The target is a DUF3783 domain-containing protein from Anaerosporobacter. Its binding site combines a hydrophobic patch of helix and strand with neighboring loops and charged helical side chains.

Target sequence: MEKILLFQSKEATNIRKIATPMHIKVVEVEVSQFKQTLGKLAGYDKEEEDIVYEGEAPEGSLMVFCDFTESHFNTMLQKMRAAKIPMTYKAVMTAVNRTWDVFHMYEEMEMERKAYENRK

The binder is a nanobody, numbered sequentially along its chain rather than by an antibody scheme. Its starting sequence: QVQLQESGGGLVQAGGSLRLSCAASGIKLNRALAAWYRQTPGKQRERIAIINYNGSIDYVDSVKGRFTISRDDAKNTMYLQMNSLIPEDTAVYYCNLKRFVLGEMENFWGRGTQVTVSS

This is the structural model for those sequences.
Amino acid sequence: MEKILLFQSKEATNIRKIATPMHIKVVEVEVSQFKQTLGKLAGYDKEEEDIVYEGEAPEGSLMVFCDFTESHFNTMLQKMRAAKIPMTYKAVMTAVNRTWDVFHMYEEMEMERKAYENRK
Amino acid sequence: QVQLQESGGGLVQAGGSLRLSCAASGIKLNRALAAWYRQTPGKQRERIAIINYNGSIDYVDSVKGRFTISRDDAKNTMYLQMNSLIPEDTAVYYCNLKRFVLGEMENFWGRGTQVTVSS
């Protein structure tokens, strides 16, 4: 089932306006859940106990696309761009990052951004 | 820079097997949407096998049960095992990677490798 994991965004309502007509679920993840893996947050992996995080949130918003068709993926991106919805990081869930917690995901997104800019 | 190098194509008798390889540099296969396409003259390229972002695999009906897509993350190489080949499989085969970076989809193609299946 297609879903979006959404982290630290004020745009959830606007994102749902695009996602809901395509039958895409939007899961808003609270900072207290940021020590859980992306796979557990998406409901793909079973949790045995809740790990509650009580510290500072990382900077920026993050959106993770889970199980998207290519058509819906392109439509989602096009409509978000047309509506000028801000998002610091956008990622797709992969077999590799499914095992990462949210802090690790943020670190990798920032490293990827810096590496891409250095190639200009 | 991203480079894709296909190998393993050639001439094979009907009923035979070939294994295509696509070695990637400058891009990690496990962070990309990886696919094989094929094209016969006068027709559009057809996606025949894909490893989705979540690791699930899809095939077109004409190759199901005969072709197997896989990847070796340590070698950063994607494969297409082609068994029970028929003359209709004759085509140029392309590897394709799509990488999502900074909100944009980047699309990479190999140069293609010819597969010819004789009766």
């Amino acid at each position: 089932m297609e879903k979006i994991l959404l982290f630290q965004s004020k745009e959830a309502t606007n994102i749902r306006k695009i996602a809901t007509p395509m039958h895409i679920k939007v899961v808003e993840v609270e900072v207290s859940q940021f020590k859980q893996t992306l796979g557990k947050l998406a409901g793909y992996d079973k949790e045995e106990e809740d790990i509650v995080y009580e510290g500072e949130a990382p900077e920026g918003s993050l959106m993770v696309f889970c199980d998207f068709t290519e058509s819906h993926f392109n439509t989602m991106l096009q409509k978000m761009r047309a509506a000028k919805i801000p998002m610091t990081y956008k990622a797709v869930m992969t077999a590799v990052n499914r095992t990462w917690d949210v802090f690790h995901m943020y670190e990798e997104m920032e490293m990827e951004r810096k590496a891409y800019e250095n190639r200009k | 820079q991203v480079q894709l190098q296909e190998s393993g194509g050639g001439l094979v008798q009907a009923g035979g097997s070939l294994r295509l390889s696509c070695a990637a540099s400058g891009i990690k296969l496990n962070r990309a949407l990886a696919a094989w396409y094929r094209q016969t003259p006068g027709k559009q390229r057809e996606r025949i096998a894909i490893i989705n972002y979540n690791g699930s695999i899809d095939y077109v009906d004409s190759v199901k049960g005969r072709f197997t897509i896989s990847r070796d993350d340590a070698k950063n190489t994607m494969y297409l095992q082609m068994n029970s080949l028929i003359p209709e499989d004759t085509a140029v085969y392309y590897c394709n990677l799509k990488r999502f970076v900074l909100g944009e989809m980047e699309n990479f193609w190999g140069r293609g490798t010819q597969v010819t299946v004789s009766s």

All structures and outcomes here came from computer prediction, not from an assay. Each candidate was compared with its parent, the best design up to that point, and every substitution was in the binder.

The first candidate combined Tyr53→Val in CDR2 with Phe100→Trp in CDR3. Tyr53 lay against the target's Val92 and Thr94 and made a backbone hydrogen bond to Ala95, while Phe100 sat among the target's Phe65, Phe73, Leu77, Lys90, Ala91 and Val92. Applied to the parent, the pair was predicted to disfavor binding and was dropped. No reliable bound structure emerged, so either lost aromatic surface at 53 or extra bulk at 100 could have been responsible.

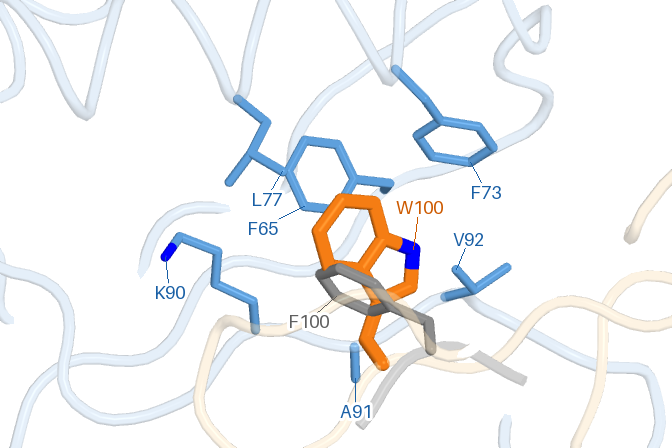
Phe100→Trp, with the old side chain gray, the new one orange, and target residues including Phe73, Leu77 and Val92 blue. Each close-up shows one of several predicted models, with close polar atoms joined by dashes; the description keeps to bonds found in a majority of the models.

Next came Asn30→Met in CDR1, where asparagine touched the target's Val96, and Tyr53→Trp, beside the target's Val92 and Thr94. In silico, affinity improved, and this candidate became the parent. Met30 kept the Val96 contact, while Trp53 met the target's Phe73 and Val92 without the backbone hydrogen bond. Either residue may have helped by burying more nonpolar surface.

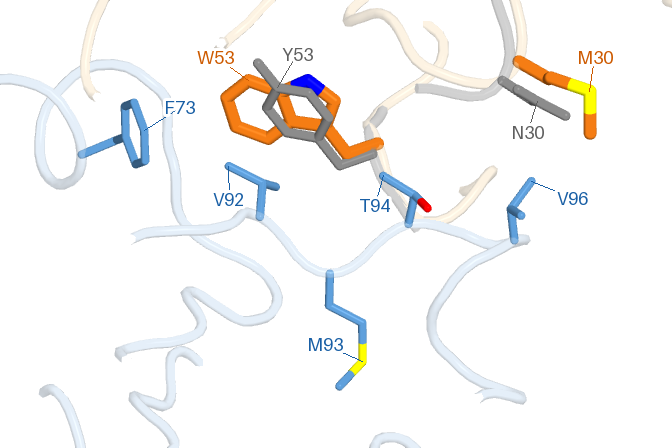
Tyr53→Trp and Asn30→Met near the target's Phe73, Val92 and Val96.

Trp53→Phe and Phe100→Leu then shrank two side chains that both contacted the target's Phe73 and Val92. Predicted affinity diminished, and the parent stayed. Phe53 kept those partners, but Leu100 lost the target's Leu77 and Val92. Shrinking both together may have left the patch underfilled, despite new salt bridges elsewhere.

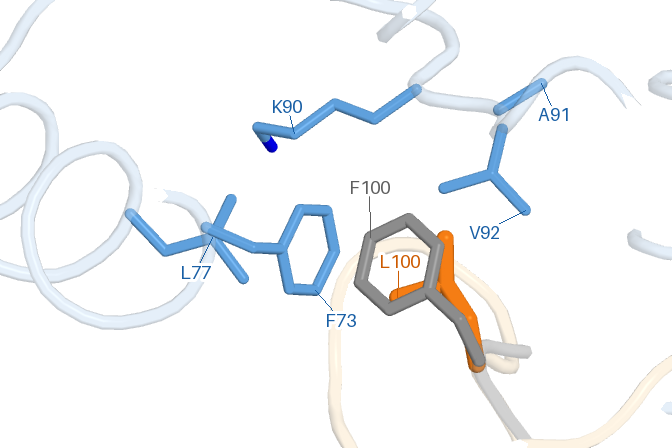
Phe100→Leu among the target's Phe73, Leu77, Lys90, Ala91 and Val92.

Val101→Phe enlarged a CDR3 residue resting on the target's Glu112. Once it was introduced, the modelled interaction persisted essentially unaltered, so it was not adopted. The ring found no additional partner, which may explain the tie.

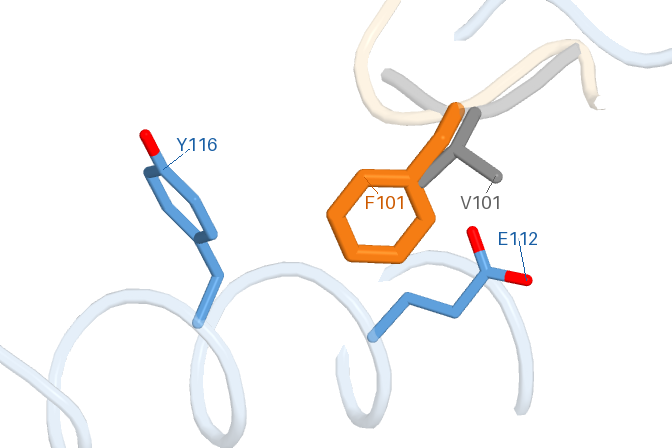
Val101→Phe beside the target's Glu112 and Tyr116.

Gly103→Gln added a side chain where CDR3 only brushed the target's Leu77. The substitution was predicted to be binding-neutral and was set aside. Gln103 hydrogen-bonded to the target's Lys90, while the binder's Phe100 lost contact with Ala91. A new hydrogen bond often gains little, because both partners must give up bonds to water.

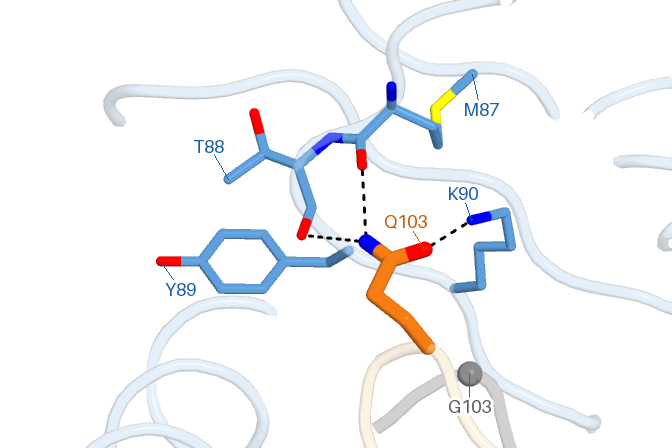
Gly103→Gln near the target's Thr88, Tyr89 and Lys90.

Arg31→Ala, at a CDR1 position grazing the target's Glu108, was paired with Trp53→Phe, against the target's Phe73 and Val92. Computed affinity was on par with the parent, which was kept. Ala31 lightly touched the target's Thr94, and Phe53 preserved tryptophan's contacts. Apparently neither the charge nor the larger ring was essential here.

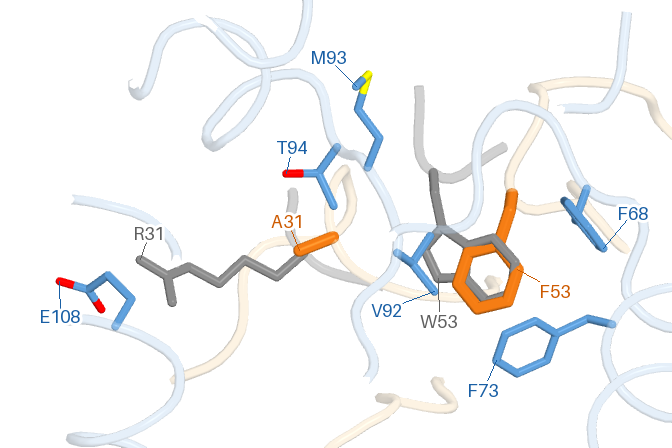
Trp53→Phe and Arg31→Ala near the target's Phe73, Val92, Thr94 and Glu108.

Leu102→Tyr altered a CDR3 residue lying against the target's Arg113 and Tyr116. Predicted affinity was retained, and the parent stood. Tyrosine met the same partners, suggesting that this helix surface accepts aliphatic and aromatic side chains alike.

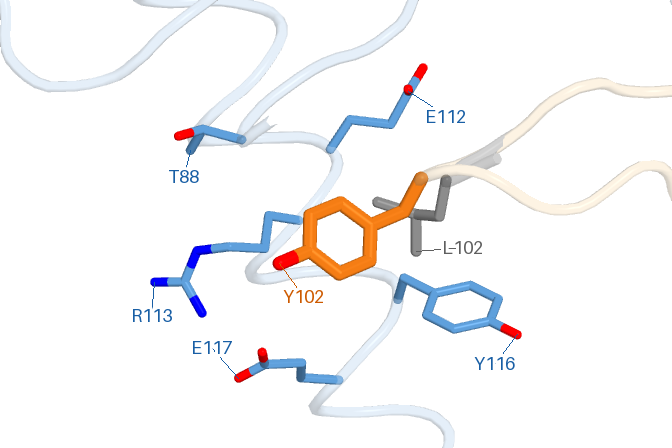
Leu102→Tyr beside the target's Arg113 and Tyr116.

Another candidate joined Phe100→Gln, within the hydrophobic patch, to Met105→Tyr, where CDR3 touched the target's Phe73. With both introduced, the modelled interaction weakened sharply, and they were discarded. The binder could not be placed reliably. Burying a polar amide among nonpolar residues is a plausible cause, though tyrosine may also have crowded the site.

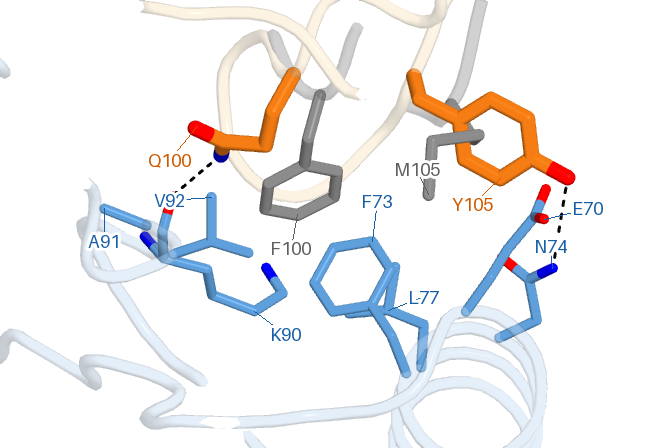
Phe100→Gln and Met105→Tyr around the target's Phe73, Leu77 and Val92.

Met30→Ile and Arg31→Leu changed the CDR1 residues touching the target's Val96 and skimming its Glu108. The pair was binding-neutral in the prediction and was not kept. Ile30 still met Val96, and Leu31 only grazed the target's Thr94. This edge of the interface seemed tolerant of different side chains.

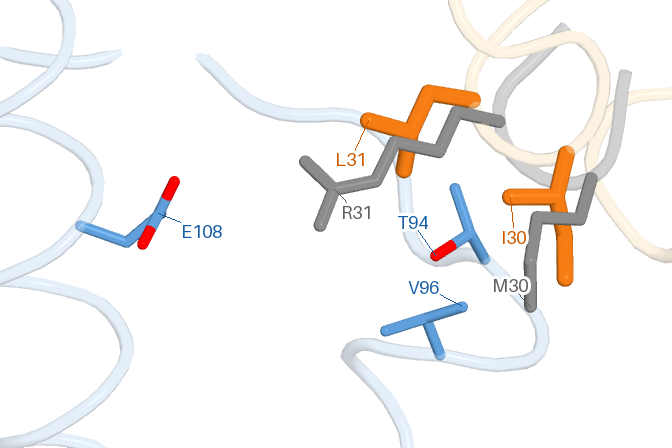
Met30→Ile and Arg31→Leu near the target's Thr94, Val96 and Glu108.

Asn54→Leu replaced a CDR2 residue that hydrogen-bonded to the target's Asp67. In silico, affinity improved, making this the new parent. Leu54 nestled against the target's Tyr44, Asp67, Met93 and Thr94, although the binder's Trp53 lost Phe73. Broad nonpolar contact with these loops was probably worth more than the hydrogen bond.

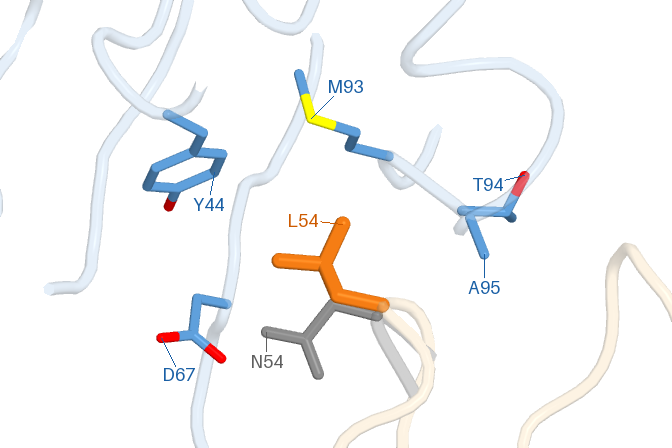
Asn54→Leu among the target's Tyr44, Asp67, Met93 and Thr94.

Leu54→Val shortened the side chain lying between those same target loops. Predicted affinity fell, and leucine stayed. Val54 reached only the target's Met93, suggesting that hydrophobicity was not enough without leucine's length.

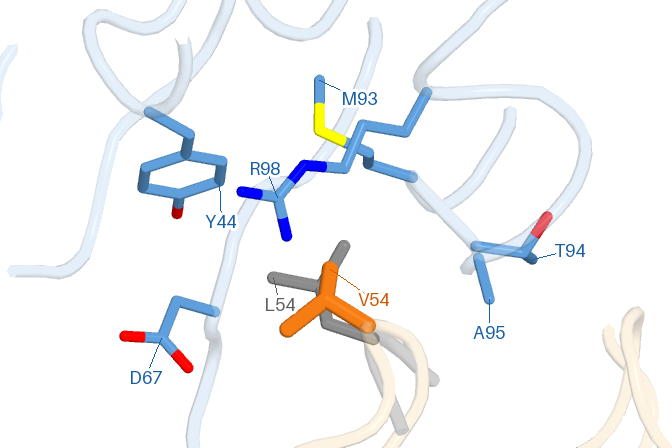
Leu54→Val near the target's Tyr44, Asp67, Met93 and Thr94.

Leu54→Tyr, at the same loops, was then combined with Phe100→Ile, in the patch around the target's Phe73 and Val92. The modelled interaction became much weaker, and neither was kept. No dependable complex was obtained. Tyrosine might have been too large, or isoleucine's branch near the backbone might have fitted poorly.

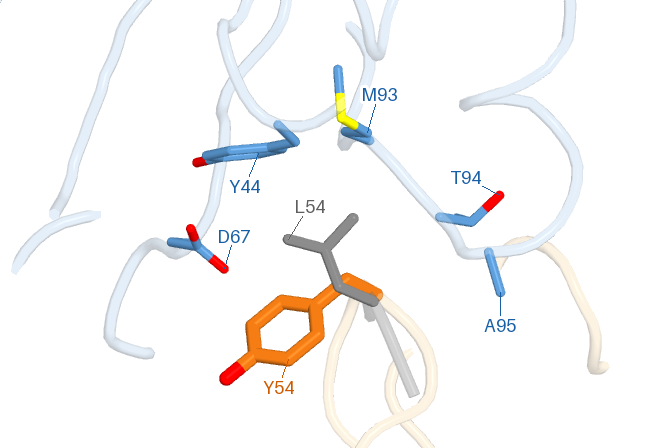
Leu54→Tyr near the target's Tyr44, Asp67, Met93 and Thr94.

Trp53→Tyr was tried with Leu102→Pro. In this parent, Trp53 touched the target's Val92 and made a backbone hydrogen bond to Ala95, while Leu102 lay on the target's Arg113 and Tyr116. The pair was predicted to disfavor binding strongly and was rejected. The binding arrangement was too uncertain to interpret. Proline is the likelier cause, since it restricts the backbone and could distort CDR3, whereas tyrosine had already occupied position 53 in the starting complex.

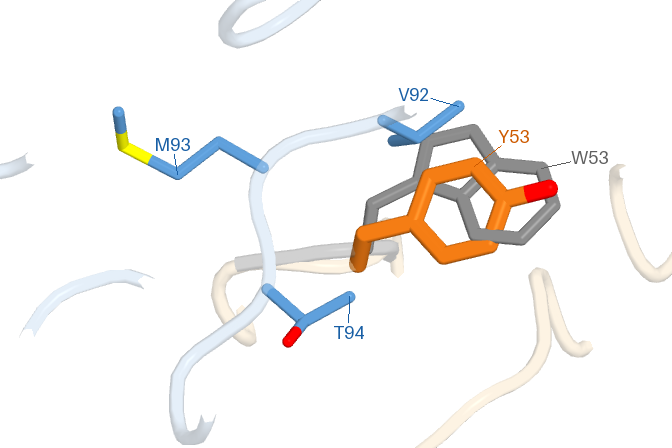
Trp53→Tyr beside the target's Val92, Met93 and Thr94.

Trp53→Tyr, by the target's Val92 and Ala95, was also paired with Val101→Phe, by its Glu112. Computed affinity rose, and both were carried forward. Tyr53 added the target's Thr94 while keeping the backbone hydrogen bond, and Phe101 now reached the target's Tyr116 too. Either contact could have helped. Val101→Phe alone had been neutral in an earlier parent, but that did not settle its contribution here.

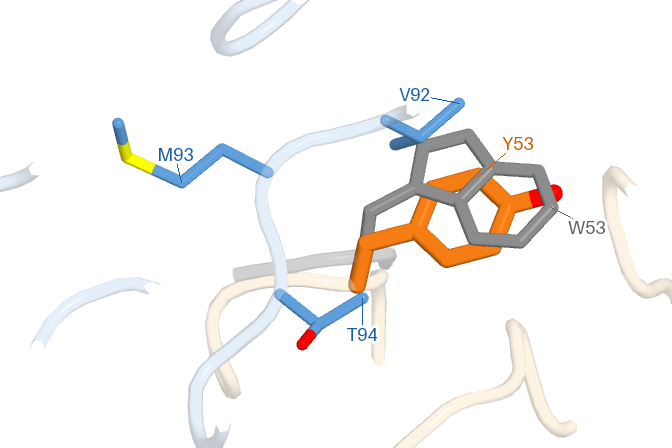
Trp53→Tyr with the target's Val92, Met93 and Thr94.

Met30→Asn restored the original residue beside the target's Val96, while Phe100→Leu removed the ring from the hydrophobic patch. Predicted affinity improved, and this became the parent. Asn30 still touched Val96, and Leu100 kept the target's Phe65, Lys90, Ala91 and Val92 but lost Phe73 and Leu77. These contacts do not explain the gain. Leu100 had earlier appeared in a less favorable candidate, so its value may depend on the surrounding residues.

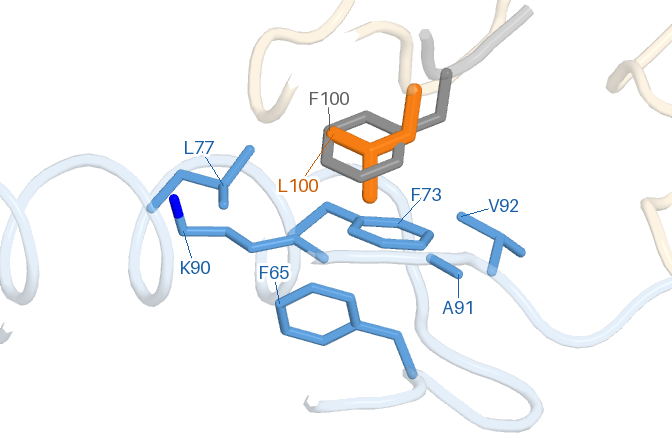
Phe100→Leu among the target's Phe65, Phe73, Lys90, Ala91 and Val92.

Leu33→Phe changed a CDR1 residue with no consistent target contact. Once it was introduced, the modelled interaction strengthened, giving a new parent. Phe33 lay against the target's Phe68, Thr69, Glu70 and Phe73. The binder's Ile50 also reached Glu70, and its Asn52 hydrogen-bonded to Asp67 and the Phe68 backbone. The ring probably filled a gap and shifted the binder, outweighing the loss of links to the target's Ala95, Val96 and Glu108.

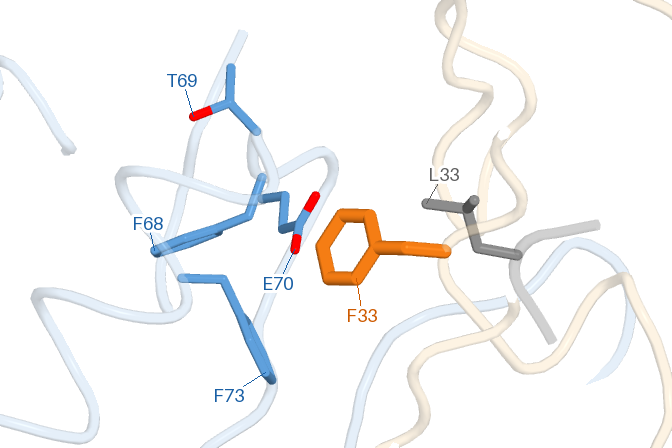
Leu33→Phe against the target's Phe68, Thr69, Glu70 and Phe73.

Phe33→Leu, at that stretch of the target, was combined with Tyr53→Phe, beside its Val92. The pair was predicted to disfavor binding, so the parent remained. Leu33 again lacked a lasting contact, and the binder's Ile50 and Asn52 lost their links to Glu70 and the Phe68 backbone. Phe53 gained the target's Phe73 and the backbone bond to Ala95. Losing the ring at 33 was the likely cause, given its earlier effect alone.

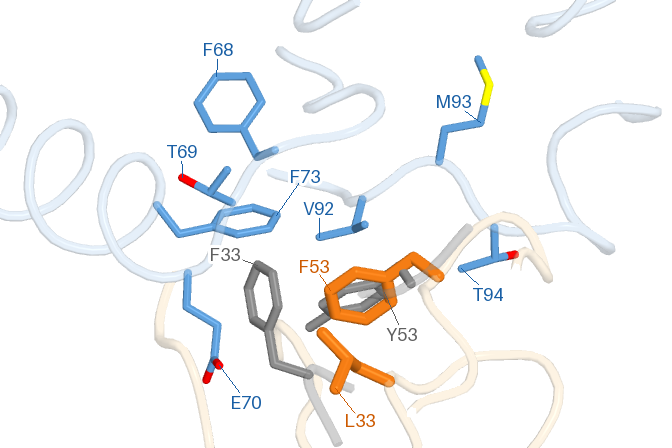
Tyr53→Phe and Phe33→Leu near the target's Phe68, Glu70, Phe73 and Val92.

The best design overall therefore carried Leu33→Phe, Asn54→Leu, Phe100→Leu and Val101→Phe. Its interface was confidently modelled, and its predicted binding was far better than that of the starting nanobody.

Final sequence: QVQLQESGGGLVQAGGSLRLSCAASGIKLNRAFAAWYRQTPGKQRERIAIINYLGSIDYVDSVKGRFTISRDDAKNTMYLQMNSLIPEDTAVYYCNLKRLFLGEMENFWGRGTQVTVSS

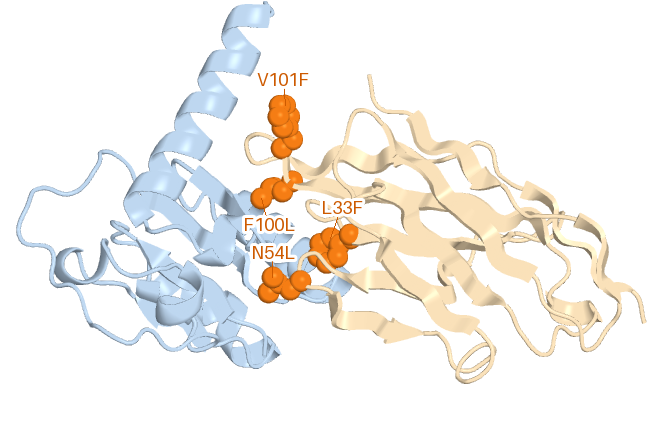
The final complex, with the target pale blue, the binder pale orange, and side chains differing from the start as orange spheres.

For this target, the predictions favor nonpolar side chains of the right reach. The clearest preferences, each supported by a single substitution, are phenylalanine at binder position 33, against the target's Phe68 to Phe73, and leucine at 54, against its Asp67, Met93 and Thr94. They also favor an aromatic residue at 53 beside the target's Val92, and leucine or phenylalanine at 100, depending on context, in the patch around its Phe73 and Val92. The binder's Phe101 and Leu102 cover the target helix bearing Glu112 and Tyr116, and its Met105 covers Phe73 and Leu77.

Polar contacts complete the modelled interface: the binder's Arg47 and Lys98 form salt bridges with the target's Glu70, and its Asn52 and Ser56 hydrogen-bond to Asp67. Binder positions 30, 31 and 103 appear to offer little. The predictions argue against shorter side chains at 33 and 54. Less certainly, because these were only tried in pairs, they discourage valine at 53, tyrosine at 54 or 105, proline at 102, and glutamine, isoleucine or tryptophan at 100.